Amino acid swaps in a minibinder against CIA30

The target was Complex I intermediate-associated protein 30 (CIA30) from Gammaproteobacteria, possibly a single domain of it.

Target sequence: METSFKEIALIDDFSREEKASNGHSWHYVSDTVMGGISQGSAHHGEKQGTAALMLKGTVSLENNGGFIQAALDLASSGSFLDATGATGIAVSLCGDGQDYAINLRTAHTHRPWQSYRCALQSRVTWKTHYLPFACFEAHRIEQPLDISHLRRIGVIAIGRPGPARVALSRLALYRDGSSG

Starting binder, a 64-residue minibinder: MDYDDKITDFQLRWSRPYIDMYLSLLEKGELSESERELYLKQLSNQRKRFEANGIDFEEFIRRR

Here is the predicted structure of the unmutated complex.
Amino acid sequence: METSFKEIALIDDFSREEKASNGHSWHYVSDTVMGGISQGSAHHGEKQGTAALMLKGTVSLENNGGFIQAALDLASSGSFLDATGATGIAVSLCGDGQDYAINLRTAHTHRPWQSYRCALQSRVTWKTHYLPFACFEAHRIEQPLDISHLRRIGVIAIGRPGPARVALSRLALYRDGSSG
Amino acid sequence: MDYDDKITDFQLRWSRPYIDMYLSLLEKGELSESERELYLKQLSNQRKRFEANGIDFEEFIRRR
């Protein structure tokens, strides 16, 4: 069965370095916030002719660490993005062939160790992945994913040691047109 | 390769709940030897990172 997807809200097309399309800024964060020793950065540039944000570094599992992440607020403090009506996240991504994840935080993720993640396998060329909200798995939180109160989105390299390199060129909400 | 070691305000807000949790667990004194060693190491790394960035770690803890 062929499924049509419609992009219904742009989060970031990475055309500007200072601010995402939603007016917020990307931030690098790693397990050093918990006492880990992973090293990395997130910086804007160009990959294969396309403007992008590059997350790269070396992941270490030492001290119960194991991640590097680039994160973007989806709304101003005290507010949330209401994604009701969307099927999920469309992400255009180019990496090193390893697995990465899209990470979501909501009004209910009060602690930094709480999130919802959807894994994906990167390609070494650009590919758009359509990640239904139903595929996001809760981590250290009992509440179901509340898509009416999204706070933050991120791309994360987590759980395996060694080099990580992944770029994003588009993030959006999408709707599956065939499901009505 | 130029990695970002600088602590941002964004990262400080993320670090505080971890630091608070480790201190609380160490204070209770019900940890195994390996758990205690781990949490002390995690706090030591946080202290080193704060000090490398000119942030007084002891003052940060006191101002919870």
């Amino acid at each position: 069965m062929e499924t049509s997807f419609k992009e219904i809200a742009l989060i970031d097309d990475f055309s500007r370095e200072e601010k995402a399309s939603n007016g917020h800024s990307w931030h690098y964060v790693s397990d050093t916030v918990m006492g880990g020793i992973s090293q990395g950065s997130a910086h804007h540039g160009e990959k294969q002719g396309t403007a992008a944000l590059m997350l790269k570094g070396t992941v270490s599992l030492e001290n119960n660490g194991g991640f590097i992440q680039a994160a973007l607020d989806l709304a101003s403090s005290g507010s949330f993005l209401d994604a009701t009506g969307a099927t999920g996240i469309a992400v255009s991504l180019c990496g090193d062939g390893q697995d990465y994840a899209i990470n979501l935080r909501t009004a209910h993720t009060h602690r930094p160790w709480q999130s919802y993640r959807c894994a994906l396998q990167s390609r070494v060329t650009w590919k758009t992945h359509y990640l239904p909200f139903a595929c996001f798995e809760a981590h250290r939180i009992e509440q179901p994913l509340d898509i009416s109160h999204l706070r933050r989105i991120g791309v994360i390299a987590i759980g395996r040691p060694g080099p990580a390199r992944v770029a994003l060129s588009r993030l959006a909400l999408y709707r599956d047109g065939s499901s009505g | 390769m130029d990695y970002d070691d600088k602590i941002t305000d964004f990262q400080l807000r993320w670090s505080r709940p971890y630091i608070d949790m480790y201190l609380s667990l160490l204070e209770k004194g019900e940890l195994s030897e390996s758990e205690r060693e781990l949490y002390l190491k995690q706090l030591s790394n946080q202290r080193k990172r704060f000090e490398a960035n000119g942030i007084d770690f002891e003052e940060f803890i006191r101002r919870r």

All structures and effects reported here were computed, and none was measured.

1. The first mutant, Q46E, was predicted to bind far more weakly than the starting design, which remained the running best. Q46, in the binder's second helix, had hydrogen-bonded to the backbone of target V33 and rested against target G35, whereas the mutant could not be placed reliably. Glutamate is about the size of glutamine but has no side-chain hydrogen-bond donor, and its negative charge may have been costly so close to the target's backbone.

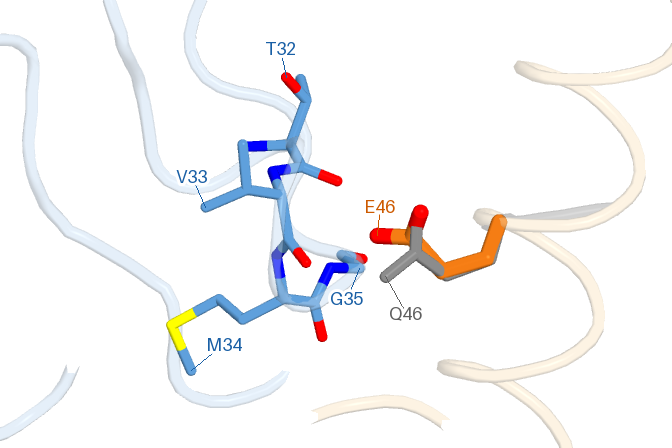
Q46E, overlaid on the earlier pose, is shown beside target T32, V33, M34 and G35, with the old side chain gray, the new one orange and the target's residues blue. Dashes in these pictures mark polar contacts in a single prediction; some don't hold up in repeat predictions, and the text doesn't count them.

2. Predicted binding with D2S/F10N worsened. F10, in the first helix, had covered target H27, V29 and R152, but asparagine only grazed H27. S2 brushed target A42 and H43 from the N-terminal loop, where D2 had made no steady contact. Binder M1 gained contacts, while Q11, W14 and S15 each lost one. A small polar residue probably covered the target's strands poorly, although the two swaps were not separated.

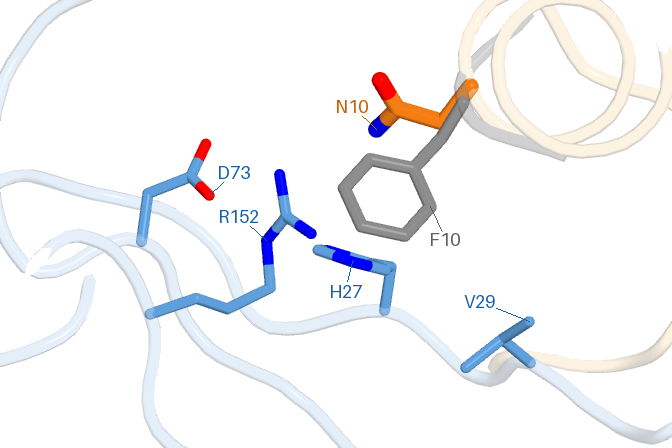
F10N is shown with target H27, V29, D73 and R152.

3. Y18P/L38N gave a much worse binder in the prediction, with no dependable bound arrangement. Y18, in the first helix, had lain against target V33, M34, P112 and W113, and L38, in the second, against target N63 and N64. Proline would remove a broad ring and could distort the helix, while asparagine would replace a nonpolar surface with a polar one. Either might have been responsible.

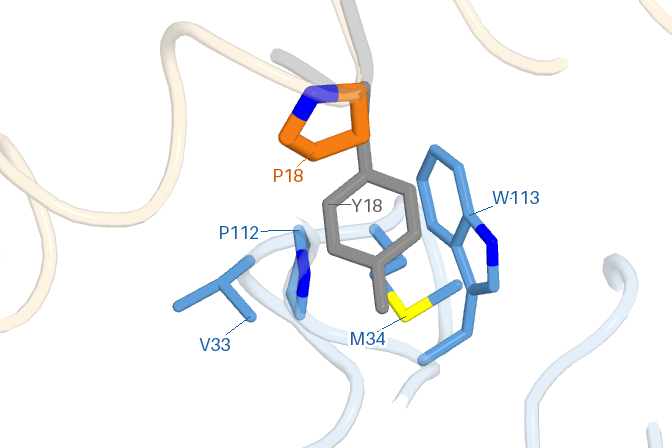
Y18P is shown with target V33, M34, P112 and W113.

4. With S15K in place, the binder was expected to fall far short of the running best. S15, in the first helix, had sat against target V33 and hydrogen-bonded to its backbone. The mutant found no convincing position on the target, which suggested that a long, charged side chain did not fit where the helix approached so closely.

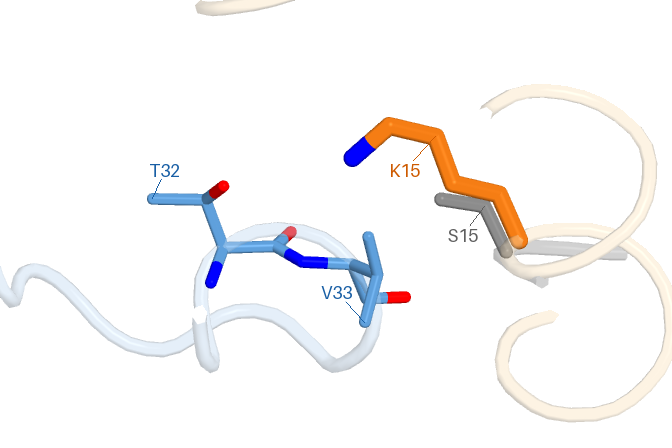
S15K, overlaid on the earlier pose, is shown with target T32 and V33.

5. The F10L mutant and the running best were predicted to bind about equally, and the swap was not kept. Leucine retained the contact with target V29 but gave up H27 and R152, and binder S15 lost its hold on target V33. Nonpolar cover of V29 therefore seemed sufficient here, even without an aromatic ring.

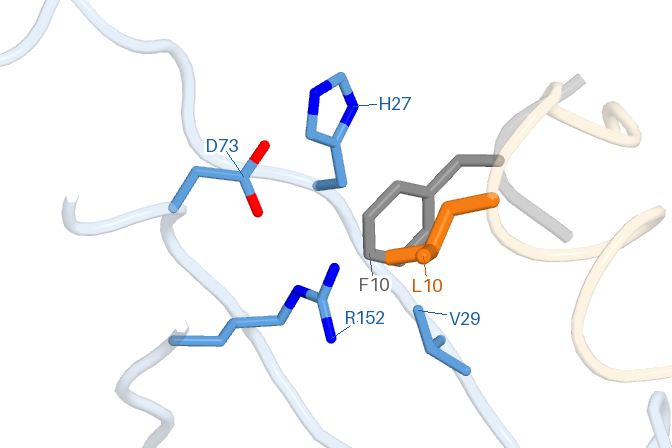
F10L is shown with target H27, V29, D73 and R152.

6. Modelled binding with Y18F/L38A worsened sharply. Phenylalanine touched the same four target residues as tyrosine had, and binder Q11 gained a contact with target V29. Alanine, however, barely reached target N64, where leucine had leaned on both N63 and N64. The lost packing was the most visible change, but this mutant alone could not apportion the cost.

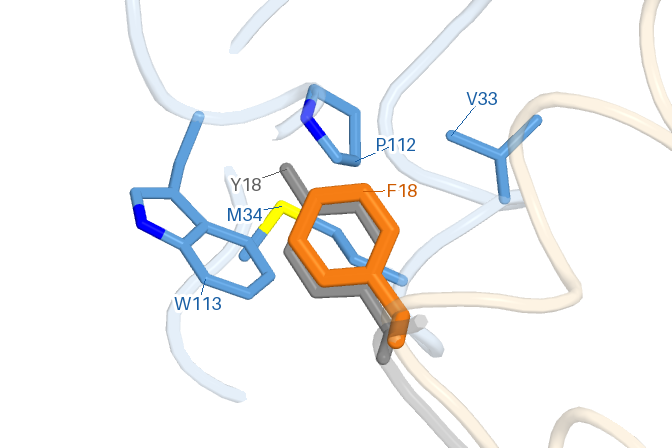
Y18F is shown with target V33, M34, P112 and W113.

7. P17F/R49N made a far poorer binder by computation, and no reliable complex emerged. P17, in the first helix, had fitted against target P112 and W113, while R49, in the second, had touched and hydrogen-bonded to target T32. Phenylalanine may have crowded the target's loop or altered the helix's shape, and asparagine may have been too short to reach T32.

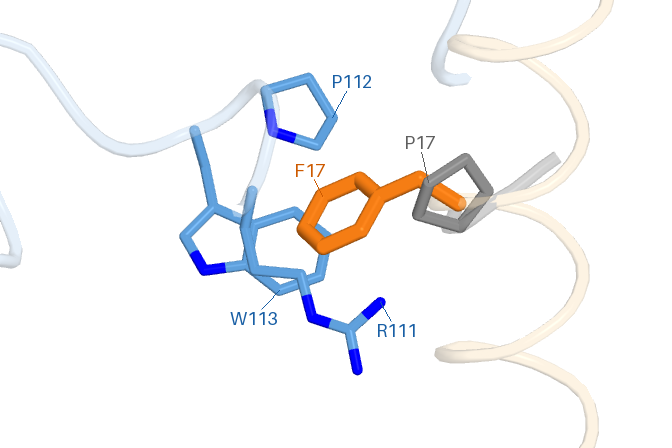
P17F, overlaid on the earlier pose, is shown with target R111, P112 and W113.

8. With Y18F alone, the binder was predicted to underperform the running best. The ring still met target V33, M34, P112 and W113, so the contacts did not explain the preference for tyrosine's hydroxyl group. The loss was smaller than with Y18F/L38A, implying that shortening binder L38 had added a cost of its own.

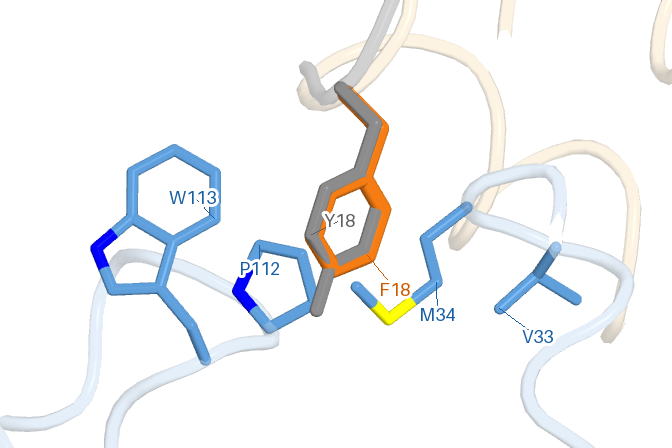
The single Y18F swap is shown with target V33, M34, P112 and W113.

9. Against the running best, the D4N/N45P mutant was expected to bind much more weakly. D4, in the N-terminal loop, had shared a backbone hydrogen bond with target G40, whereas N4 only skimmed target Y28, G40 and S41. P45 still touched target G35 but lacked asparagine's hydrogen bond to its backbone. Binder M1 gained contacts, yet Y18 lost target V33, M21 lost target W113, and Y22 lost its bond to target M34. Proline in the second helix may have disturbed the wider interface, though D4N could have contributed.

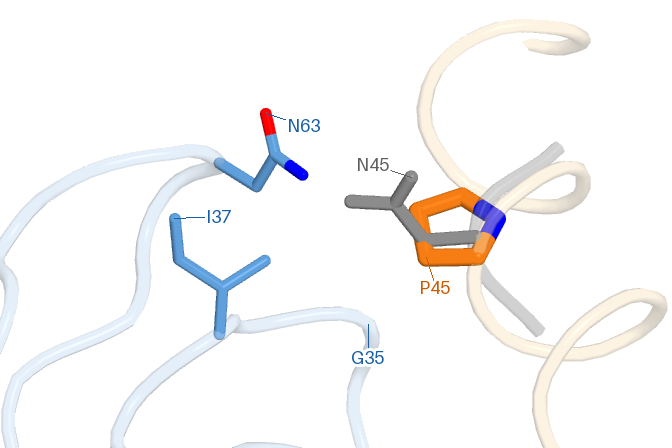
N45P is shown with target G35, I37 and N63.

10. Predicted binding with Y18M/R49K deteriorated greatly, leaving no trustworthy placement. Both swaps preserved some chemistry, one nonpolar bulk and the other positive charge. Methionine, however, lacks the flat ring that had spanned target V33, M34, P112 and W113, and lysine lacks the branched tip with which arginine could bond to target T32. Which difference mattered more was unresolved.

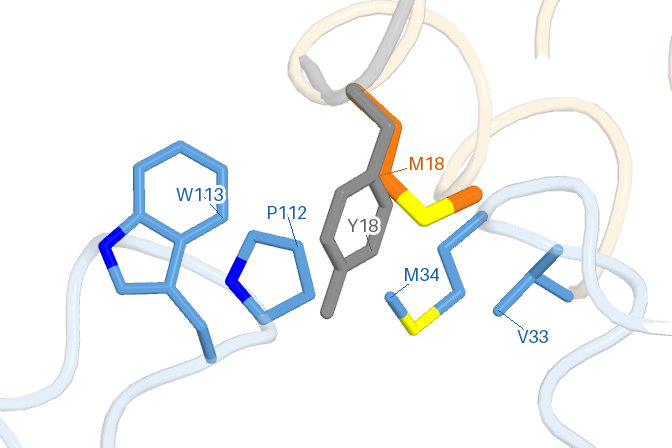
Y18M, overlaid on the earlier pose, is shown with target V33, M34, P112 and W113.

11. R13E/S15A produced a better predicted binder and became the running best. R13, in the first helix, had made no steady contact, whereas E13 lightly touched target R152, plausibly replacing charge repulsion with attraction. A15 gave up serine's hydrogen bond but stayed against target V33, and binder Q46 gained a contact with target M34. Alanine is compact and favors helices, which could have suited a site that had apparently excluded lysine. Neither swap could be credited alone, and both were carried forward.

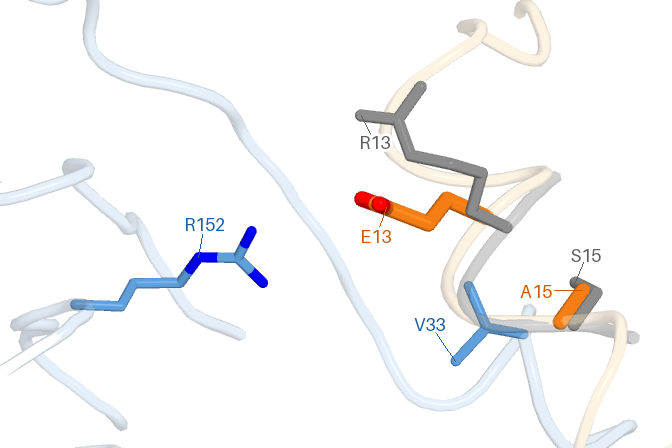
R13E and S15A are shown with target V33 and R152.

12. With Q46S added, the binder fell below the new running best in the prediction. Glutamine had bonded to the backbone of target V33 and pressed against M34 and G35, while serine only grazed target T32 and G35. The shorter side chain probably left this space underfilled.

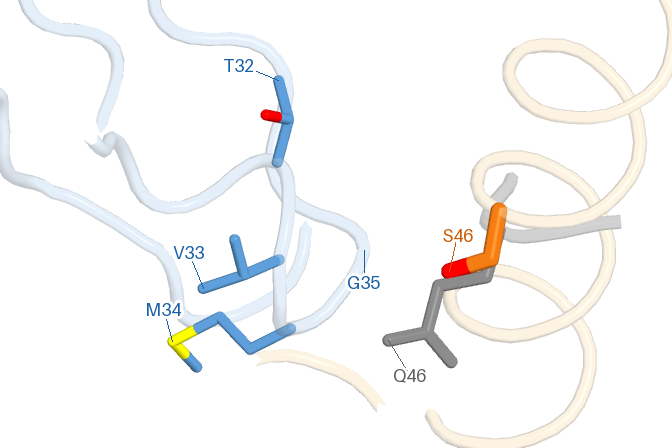
Q46S is shown with target T32, V33, M34 and G35.

13. The Q46Y/R49T mutant was computed to bind far more weakly than the running best, and its position on the target was uncertain. Tyrosine may have been too bulky for the space glutamine had occupied beside target V33, M34 and G35. Threonine, meanwhile, had much less reach toward target T32 than arginine.

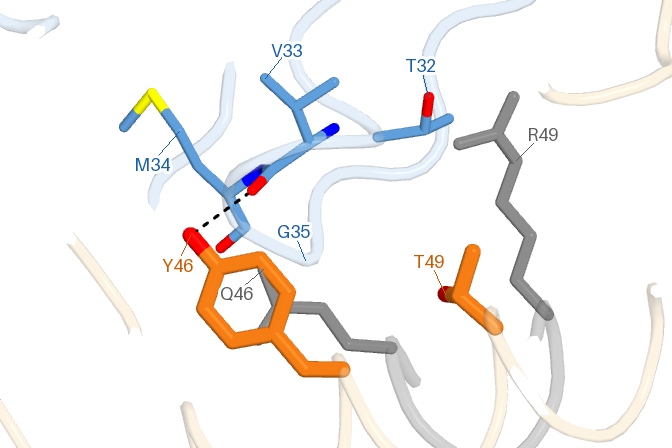
Q46Y and R49T are shown with target T32, V33, M34 and G35.

14. Predicted binding with Y3A/Y22R held about level, and the running best was retained. Y3, in the N-terminal loop, had touched target G40, S41, K56 and G57, but alanine made no steady contact. In the first helix, R22 reproduced both tyrosine's packing against target M34 and its hydrogen bond to that residue's backbone. Unless the swaps offset each other, the loop contacts were dispensable and another long hydrogen-bond donor could serve at position 22.

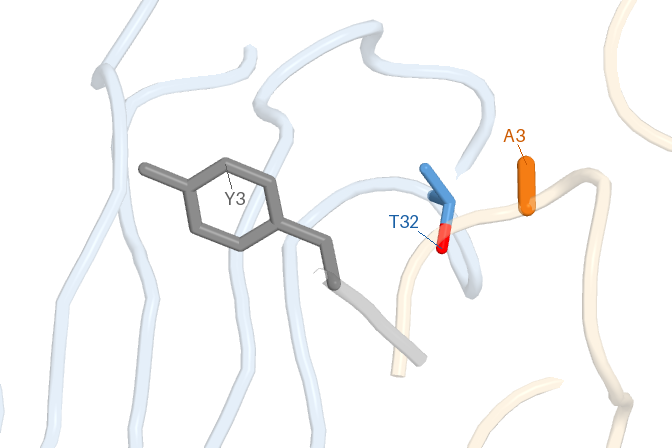
Y3A is shown with target T32, the old binder overlaid on the new pose.

15. Y22M/R49L yielded a worse binder in the model. M22 still lay against target M34 but could not supply the hydrogen bond to its backbone, and L49 scarcely touched target T32, to which arginine had bonded. Losing either polar contact could have accounted for the decline.

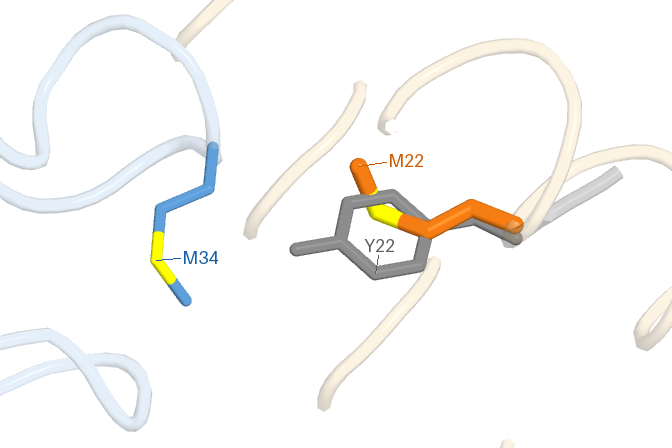
Y22M is shown with target M34.

16. With Q46Y/R49M in place, the binder was expected to trail the running best by a wide margin, and it had no well-defined bound position. Methionine offered more length than threonine but could not replace arginine's hydrogen bond to target T32. The repeated loss was consistent with tyrosine crowding target V33, M34 and G35, although both Q46Y mutants also lacked R49.

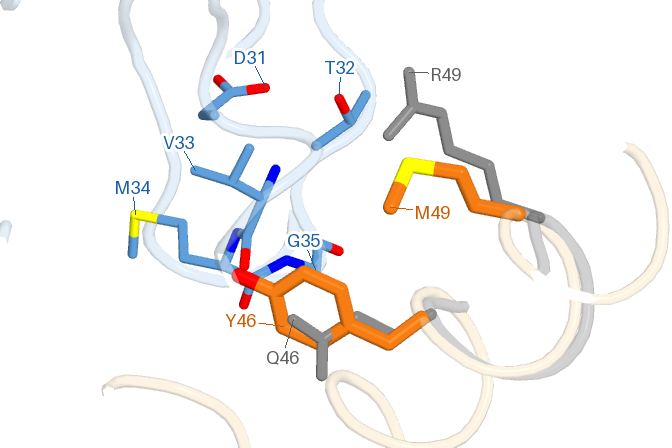
Q46Y and R49M, overlaid on the earlier pose, are shown with target D31, T32, V33, M34 and G35.

17. The Q46I mutant was predicted to bind more tightly than the running best and replaced it. Isoleucine gave up the hydrogen bond to the backbone of target V33 and instead nestled against V33, M34 and G35, while binder L38 lost its contact with target N64. Together with the results for glutamate, serine and tyrosine, this suggested that the site favored an uncharged side chain of medium size, with close nonpolar packing worth more than the bond.

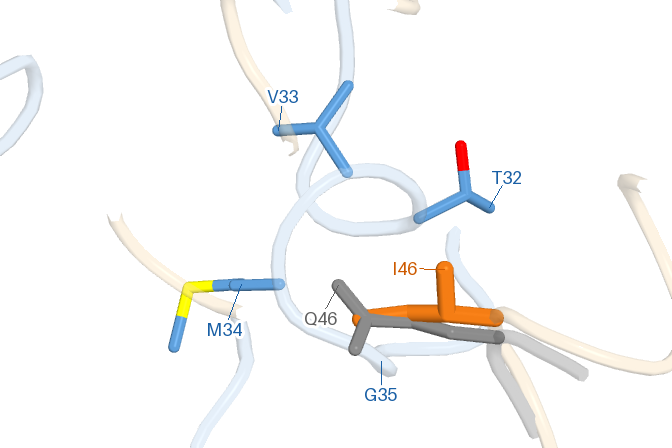
Q46I is shown with target T32, V33, M34 and G35.

The best design overall carried R13E/S15A/Q46I. It was predicted to bind far better than the starting design, and its interface was modelled with confidence.

Final binder: MDYDDKITDFQLEWARPYIDMYLSLLEKGELSESERELYLKQLSNIRKRFEANGIDFEEFIRRR

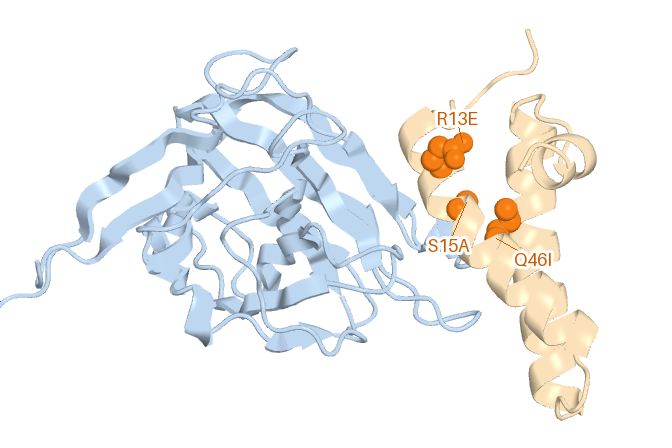
The final complex is shown with the target pale blue, the binder pale orange and the side chains that differ from the start as orange spheres.

Overall, the predictions favored a binder that fitted both helices closely around target T32 to G35. They preferred medium-sized, nonpolar isoleucine at binder position 46, tyrosine at 18 across target V33, M34, P112 and W113, and phenylalanine or leucine at 10 over target V29. Paired swaps gave less direct support for a small residue at 15, glutamate at 13 near target R152, leucine at 38 against target N63, and a long hydrogen-bond donor at 22.

Binder P17, N45 and R49 appeared worth keeping, since every mutant that replaced one fared worse, although none was changed alone and R49 retained only packing against target T32 in the final model. Binder Q11, W14, M21 and Q42 also lined the interface but were never varied. The predictions disfavored lysine at 15, glutamate or serine at 46, and removal of the hydroxyl at 18. Less certainly, they argued against a large ring at 46, a small polar residue at 10, and new prolines in either helix.